The binder studied here, a nanobody, covers a helical surface of a metal-sensitive transcriptional regulator from Candidatus Dojkabacteria. Charged and polar side chains make up much of this surface, with a few small nonpolar ones among them.

Target sequence: MPRKGPSTLQERLHRIEGQVRGVEKLLNNSESTEKISVQIQAIISSLESVKIEIIKKQLKEELNRSVESVESLIDKIK

Starting nanobody: QVQLQESGGGLVQAGGSLRLSCAASGRLSGLDLLGWYRQAPGKERELVATIYSDGFTNYADSVRGRFTIARDNAKNTVYLQMNSLNPEDTAVYYCNALRWTRDGDLVGLYWGQGTQVTVSS

A model of the two together, with the target as the first chain:
């Protein structure tokens, strides 16, 4: 079954923003330390994934520039 | 009301592989974030891998490149494929699931009972 692509970085950040507000609500309601800790861990994990995706995007852009440079050099040889 | 049950743990030689499974008693598609945690004796429980409902994954640095998390909504199951195991991976592995409202309010938090993975040298 073909898989729909992952959410955009902005969609992910919007979700994280809501989850941070959710932690504030848990604190205000004196919810268990377990609930708070697990949600904070989920937020941290999500932010790490956003960071990795930004790095991957930058590397892909550098690779594309390198390919364009090689193609230009090949054109000059002909 | 979701129940999670892990399976697939056991004893394995260093360098070997294991595949853990986590079966859910409710709809897996209603769970926003699924993951695996582990706890070695005398240590705190740590995050190993997570997968969002949109397929996005994240891994702890210590397992990146060796472990793969996957979900199969048709079988209502989450998997953790563990390759190139070493003795430091010895722990009880727990399946975990979270559900949120659209506003980010946590409305579901579920744990499995755990499955032992032992890696011998």
């Amino acid at each position: 079954m073909p898989r729909k692509g992952p959410s955009t970085l902005q969609e992910r950040l919007h979700r994280i923003e809501g989850q941070v507000r959710g932690v504030e609500k848990l604190l205000n309601n004196s919810e268990s330390t377990e609930k708070i800790s697990v949600q904070i861990q989920a937020i941290i994990s999500s932010l790490e994934s956003v960071k990795i995706e930004i790095i991957k995007k930058q590397l892909k852009e550098e690779l594309n520039r390198s390919v364009e440079s090689v193609e230009s050099l090949i054109d000059k040889i002909k | 009301q979701v129940q999670l049950q892990e399976s697939g743990g056991g004893l394995v030689q260093a360098g070997g592989s294991l595949r853990l499974s986590c079966a859910a008693s409710g709809r897996l598609s209603g769970l926003d974030l699924l993951g695996w945690y582990r706890q070695a004796p005398g240590k705190e429980r740590e995050l190993v891998a997570t997968i969002y409902s949109d397929g996005f994954t994240n891994y702890a640095d210590s397992v990146r490149g060796r472990f793969t998390i996957a979900r199969d909504n048709a079988k209502n199951t989450v998997y953790l494929q563990m390759n190139s195991l070493n003795p430091e991976d010895t722990a009880v592995y727990y399946c975990n699931a979270l559900r949120w409202t659209r506003d980010g309010d946590l409305v579901g938090l579920y744990w499995g009972q755990g499955t032992q993975v032992t890696v011998s040298s």

Residues are numbered sequentially along each chain, not by an antibody scheme. All structures are models, and every gain, loss or lack of change in binding is estimated by computation rather than measured. Each variant is compared with its parent, the best design so far, and all mutations are in the binder.

## Variant 1: positions 100 and 103

W100->Y/D103->E is predicted to strengthen binding. In CDR3, the smaller tyrosine keeps tryptophan's contact with target Q19 and hydrogen bond to Q39 but leaves A42, while residue 103 still only grazes target G18. Binder Y52 gains a hydrogen bond to target Q19, and binder L106 and W111 settle against target Q39 and V38, suggesting a closer overall fit. This variant becomes the parent.

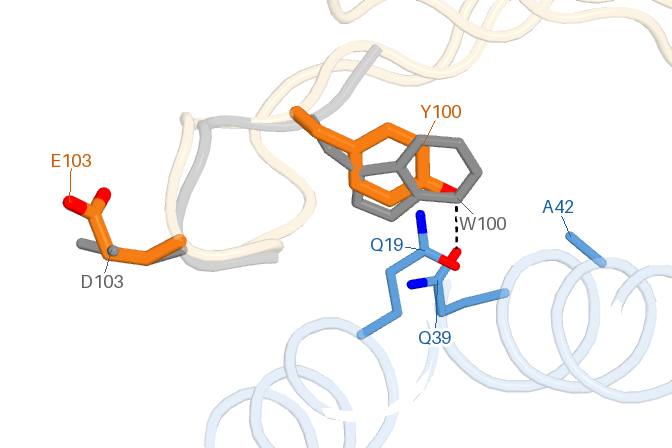
W100->Y/D103->E near target Q19, Q39 and A42, with old side chains gray, new ones orange and target residues blue. These views use one predicted model apiece and draw its polar contacts as dashes; only those that persist from model to model count as bonds in the text.

## Variant 2: positions 58 and 98

N58->Q/L98->V is predicted to weaken binding sharply. In CDR2, N58 hydrogen-bonds to target S46 and S49, whereas the longer glutamine bonds only to the S46 backbone. In CDR3, shortening leucine to valine gives up the nonpolar contact with target V38. Either loss could contribute.

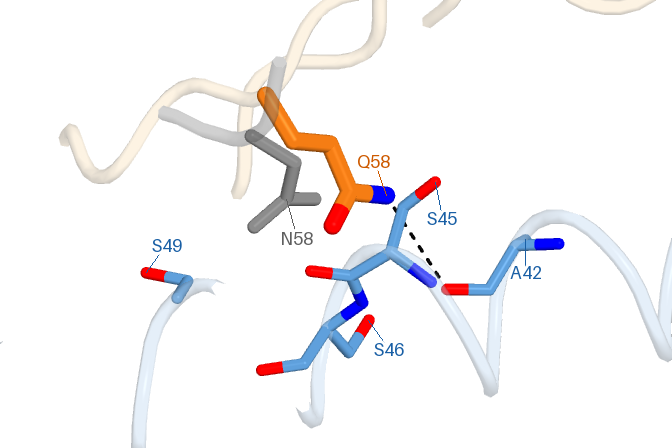
N58->Q beside target S45, S46 and S49.

## Variant 3: positions 33 and 98

With L33->Y/L98->V, binding is predicted to weaken. The CDR1 tyrosine meets target A42 more fully than leucine does, but V98 only brushes V38. The binder repositions, and its Y52 loses target R15 and Q19. Both variants containing V98 fare poorly, which suggests that this position needs leucine's reach.

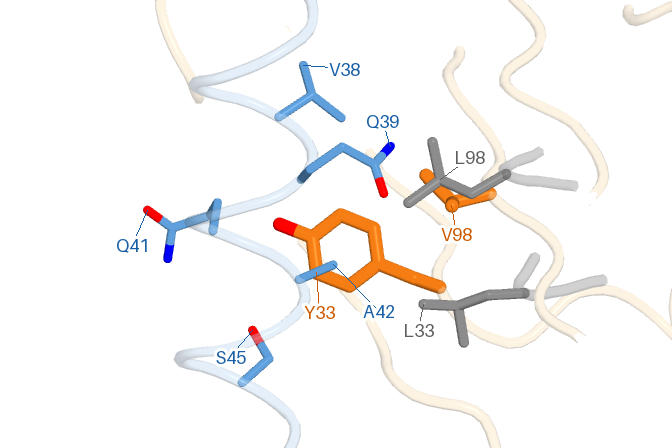
L33->Y/L98->V with target V38, Q39 and A42.

## Variant 4: positions 56 and 103

Weaker binding is predicted for F56->L/E103->L. In CDR2, L56 lies against target R12 and S49 just as phenylalanine does, and residue 103 stays at the fringe of G18. These unchanged contacts do not explain the decline.

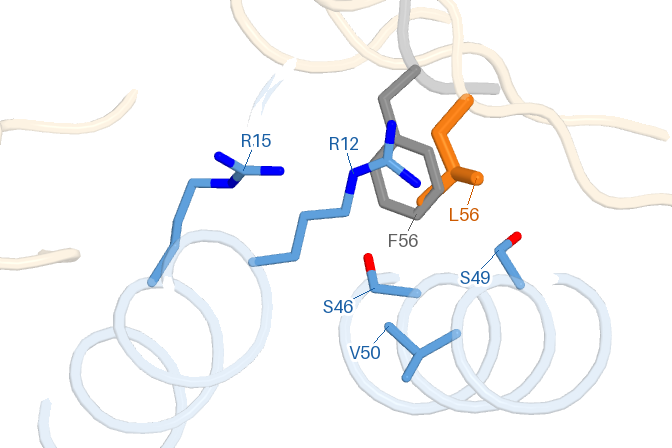
F56->L beside target R12 and S49.

## Variant 5: positions 52 and 100

Y52->L/Y100->W leaves predicted binding about the same. In CDR2, leucine gives up tyrosine's contacts with target R15 and Q19 and sits loosely near S45, S46 and S49. W100 reaches target A42 and bonds through its backbone to R15, but loses Q39. As the binder moves, its D32 replaces D54 in a salt bridge with target R15. Gains and losses appear to cancel, and the parent is retained.

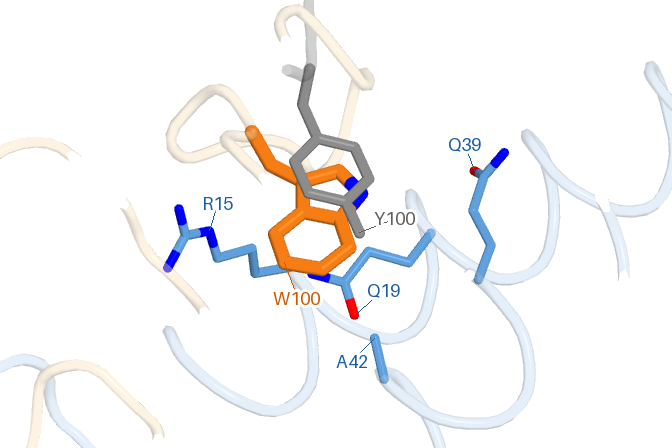
Y100->W among target R15, Q19, Q39 and A42.

## Variant 6: positions 100 and 104

Y100->S/G104->H is predicted to weaken binding greatly. No reliable bound structure emerges, so only the parent offers clues. Serine removes the ring that lies against target Q19 and Q39, while histidine adds bulk where CDR3's G104 passes close to target G18, Q19 and G22.

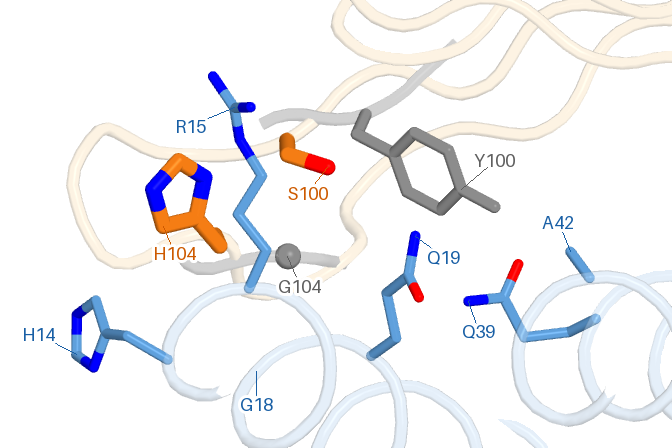
G104->H/Y100->S near target G18, Q19 and Q39.

## Variant 7: positions 52 and 103

For Y52->L/E103->D, the prediction is stronger binding. L52 leaves target R15 and Q19 to rest against S45, and the restored, shorter D103 hydrogen-bonds to target H14. The binder moves, so that its D32 pairs with target R15, D54 bonds to S49, and F56 leaves R12 and meets E48. Since L52 also appears in the neutral variant 5, its value may depend on having Y100 or D103 alongside. This is the new parent.

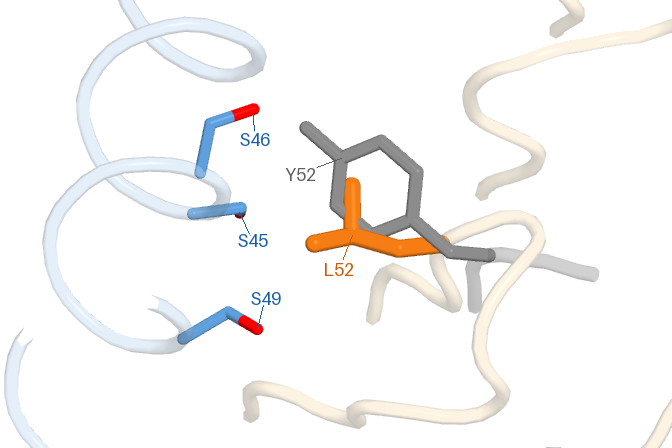
Y52->L near target S45, S46 and S49, with the old binder laid onto the new pose.

## Variant 8: positions 32 and 104

A large predicted loss of binding follows D32->N/G104->N. The complex can no longer be modelled with confidence. In the parent, D32 of CDR1 forms a salt bridge with target R15, and G104 makes a backbone-to-backbone hydrogen bond with target Q19. Asparagine removes the charge at the first position and may crowd the second.

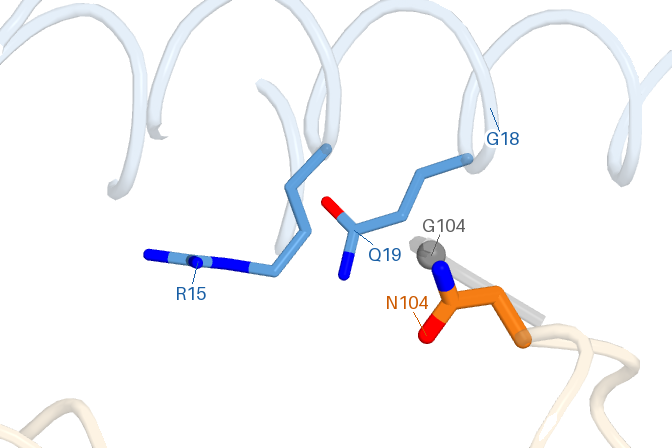
G104->N beside target R15, G18 and Q19.

## Variant 9: positions 103 and 104

D103->V/G104->P is predicted to weaken binding severely. Again there is no dependable model of the complex. Valine cannot reproduce the D103 side chain's hydrogen bonding to target H14. Proline restricts the loop and lacks a backbone NH, which could disrupt the pairing with target Q19.

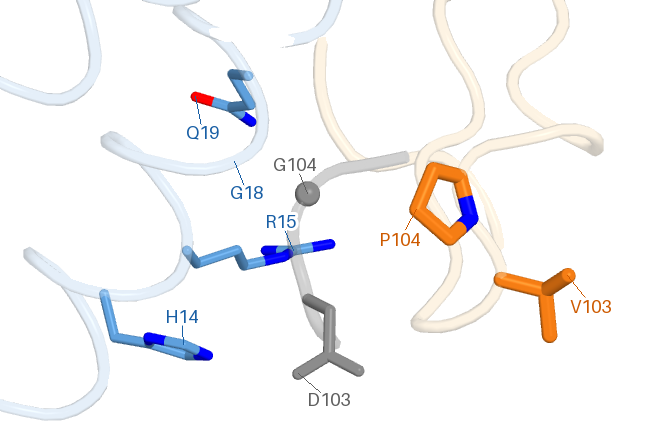
G104->P/D103->V near target H14, G18 and Q19, with the variant laid onto the parent's pose.

## Variant 10: positions 33 and 104

Binding is predicted to be much weaker with L33->I/G104->T. I33 keeps leucine's contact with target A42, but T104 presses against R15 and G18 in place of glycine's backbone bond to Q19. Binder Y100 and T101 also lose their backbone bonds to target R15. A side chain at 104 plausibly holds the loop away from the helix.

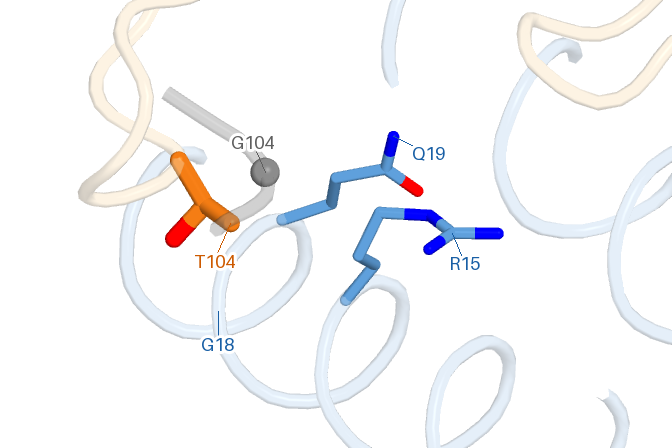
T104, from G104->T, beside target R15, G18 and Q19.

## Variant 11: positions 50 and 54

T50->D/D54->R is predicted to weaken binding. Within CDR2, D50 preserves threonine's hydrogen bond to target S45. R54, however, loses aspartate's salt bridge to target R12 and hydrogen bond to S49, and sets a positive charge beside R12. Repulsion is the likelier explanation.

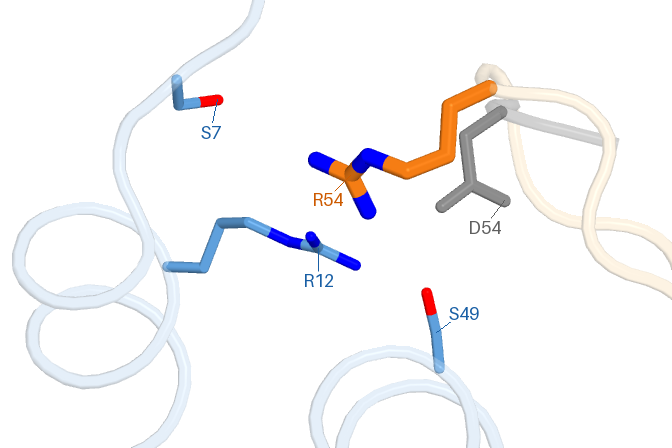
D54->R near target R12 and S49.

## Variant 12: positions 98 and 100

L98->Y/Y100->K weakens predicted binding drastically. The binder finds no convincing placement. Tyrosine may be too large for leucine's place against target V38, while lysine replaces the ring lying on Q19 and A42 with a flexible, positive side chain near R15.

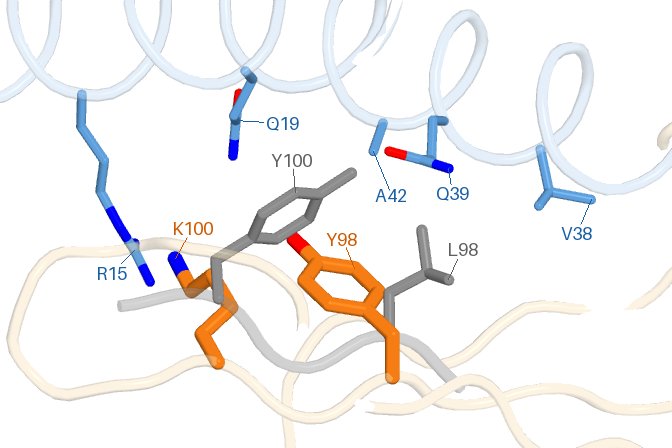
Y100->K/L98->Y near target R15, Q19, V38 and A42, with the variant laid onto the parent's pose.

## Variant 13: positions 50 and 106

The pair T50->S/L106->N is predicted to weaken binding markedly. S50 loses threonine's hydrogen bond to target S45. In CDR3, N106 stays against target Q39 and adds a hydrogen bond to it. That bond may not repay the cost of stripping water from an amide where leucine sat, although S50 could equally be responsible.

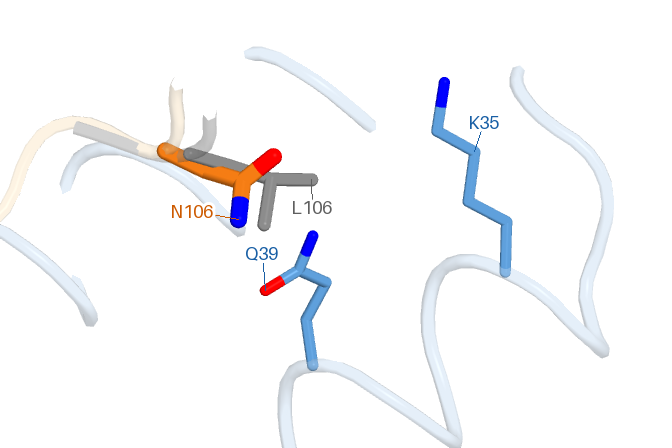
L106->N beside target K35 and Q39.

## Variant 14: positions 32 and 96

D32->N/N96->L is predicted to strengthen binding. At the base of CDR3, L96 rests on target V38, which asparagine only skims. This nonpolar pairing probably outweighs the loss of the D32 salt bridge and of the Y100 and T101 backbone bonds, all to target R15. The tolerance of N32 here also points to N104 as the problem in variant 8. Both mutations are carried forward.

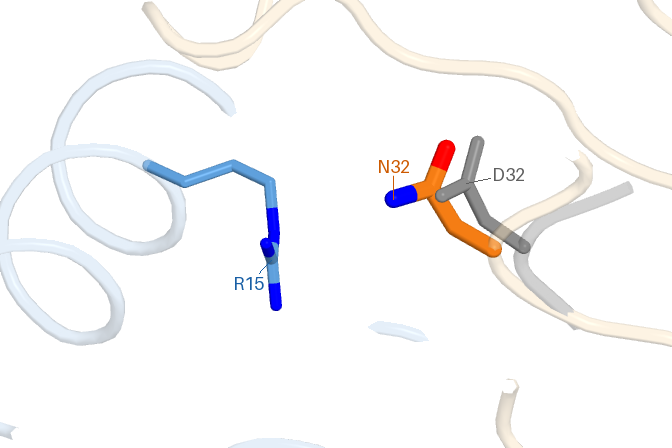
D32->N beside target R15.

## Variant 15: positions 56 and 109

Little change in binding is predicted for F56->Y/L109->F. Y56 adds a hydrogen bond to target E48 and contact with S45 but leaves I52, and CDR3's F109 meets target K35 and V38 more fully than leucine. Binder T50 and N58 lose their hydrogen bonds to target S45 and E48, perhaps offsetting these gains. The parent stands.

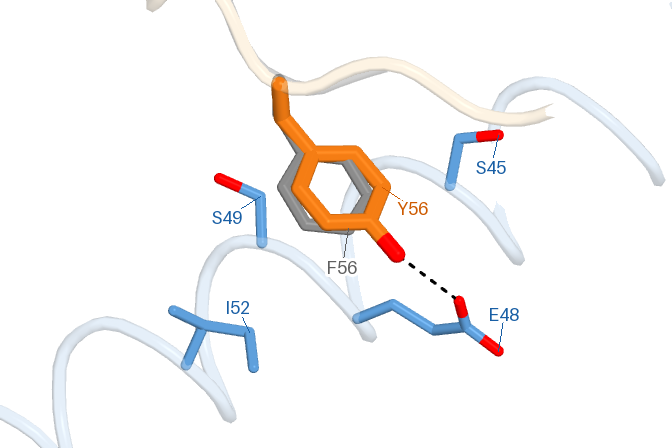
F56->Y among target S45, E48, S49 and I52.

## Variant 16: positions 33 and 109

With L33->M/L109->F, predicted binding is essentially unchanged. Methionine takes over leucine's contact with target A42, F109 again lies against K35 and V38, and binder W111 gains a hydrogen bond to target E34. The added contacts bring no clear benefit, and neither mutation is kept.

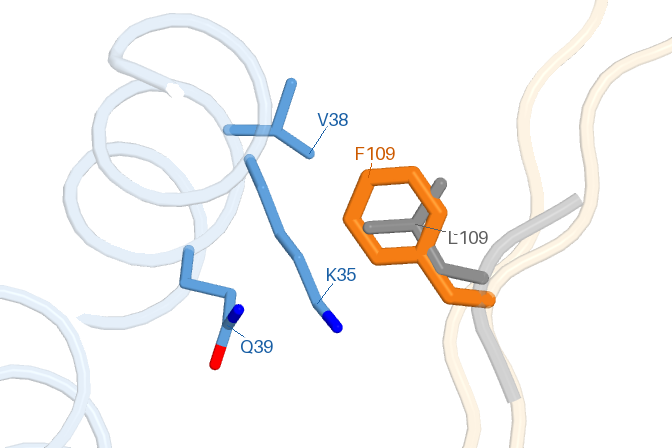
L109->F near target K35, V38 and Q39.

## The resulting design

Variant 14 is the best overall, differing from the start by D32->N/Y52->L/N96->L/W100->Y. It is predicted to bind far more strongly than the starting nanobody, although its modelled interface is only moderately certain.

Final nanobody: QVQLQESGGGLVQAGGSLRLSCAASGRLSGLNLLGWYRQAPGKERELVATILSDGFTNYADSVRGRFTIARDNAKNTVYLQMNSLNPEDTAVYYCLALRYTRDGDLVGLYWGQGTQVTVSS

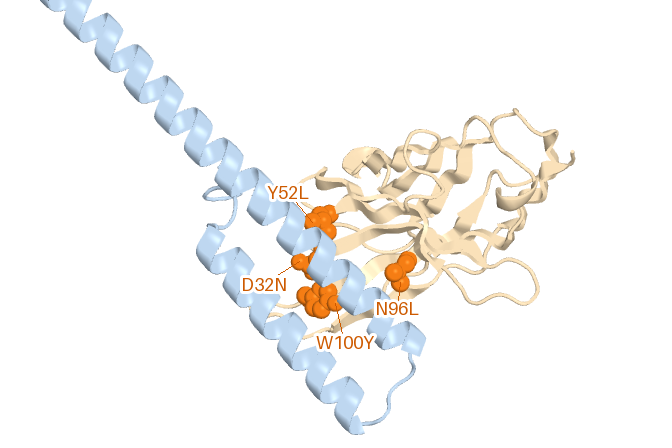
The final complex, with the target pale blue, the binder pale orange and side chains that differ from the start as orange spheres.

## What the target asks of a binder

Because the mutations come in pairs, preferences at single positions remain inferences. The predictions favor a nonpolar cluster around target V38, made of binder L96 and L98 with framework Y37 and W111. Nearby, they favor leucine at 106 against target Q39, an aromatic ring at 100 against Q19, and a medium-sized nonpolar residue at 33 against A42. Glycine at 104 appears especially important, allowing a backbone bond to target Q19 while neighbouring D103 reaches H14.

In CDR2, the favored arrangement places T50 and L52 at target S45, an acidic residue at 54 facing R12, an aromatic ring at 56 over E48 and S49, and N58 within hydrogen-bonding reach of E48. The salt bridge from position 32 to target R15 seems dispensable, and extra bulk at 109 offers no evident gain.

The predictions argue against any side chain at 104, a positive charge at 54, a small or positive residue at 100, and shortening or enlarging L98. They also caution against trading a nonpolar side chain for a polar one merely to add a hydrogen bond.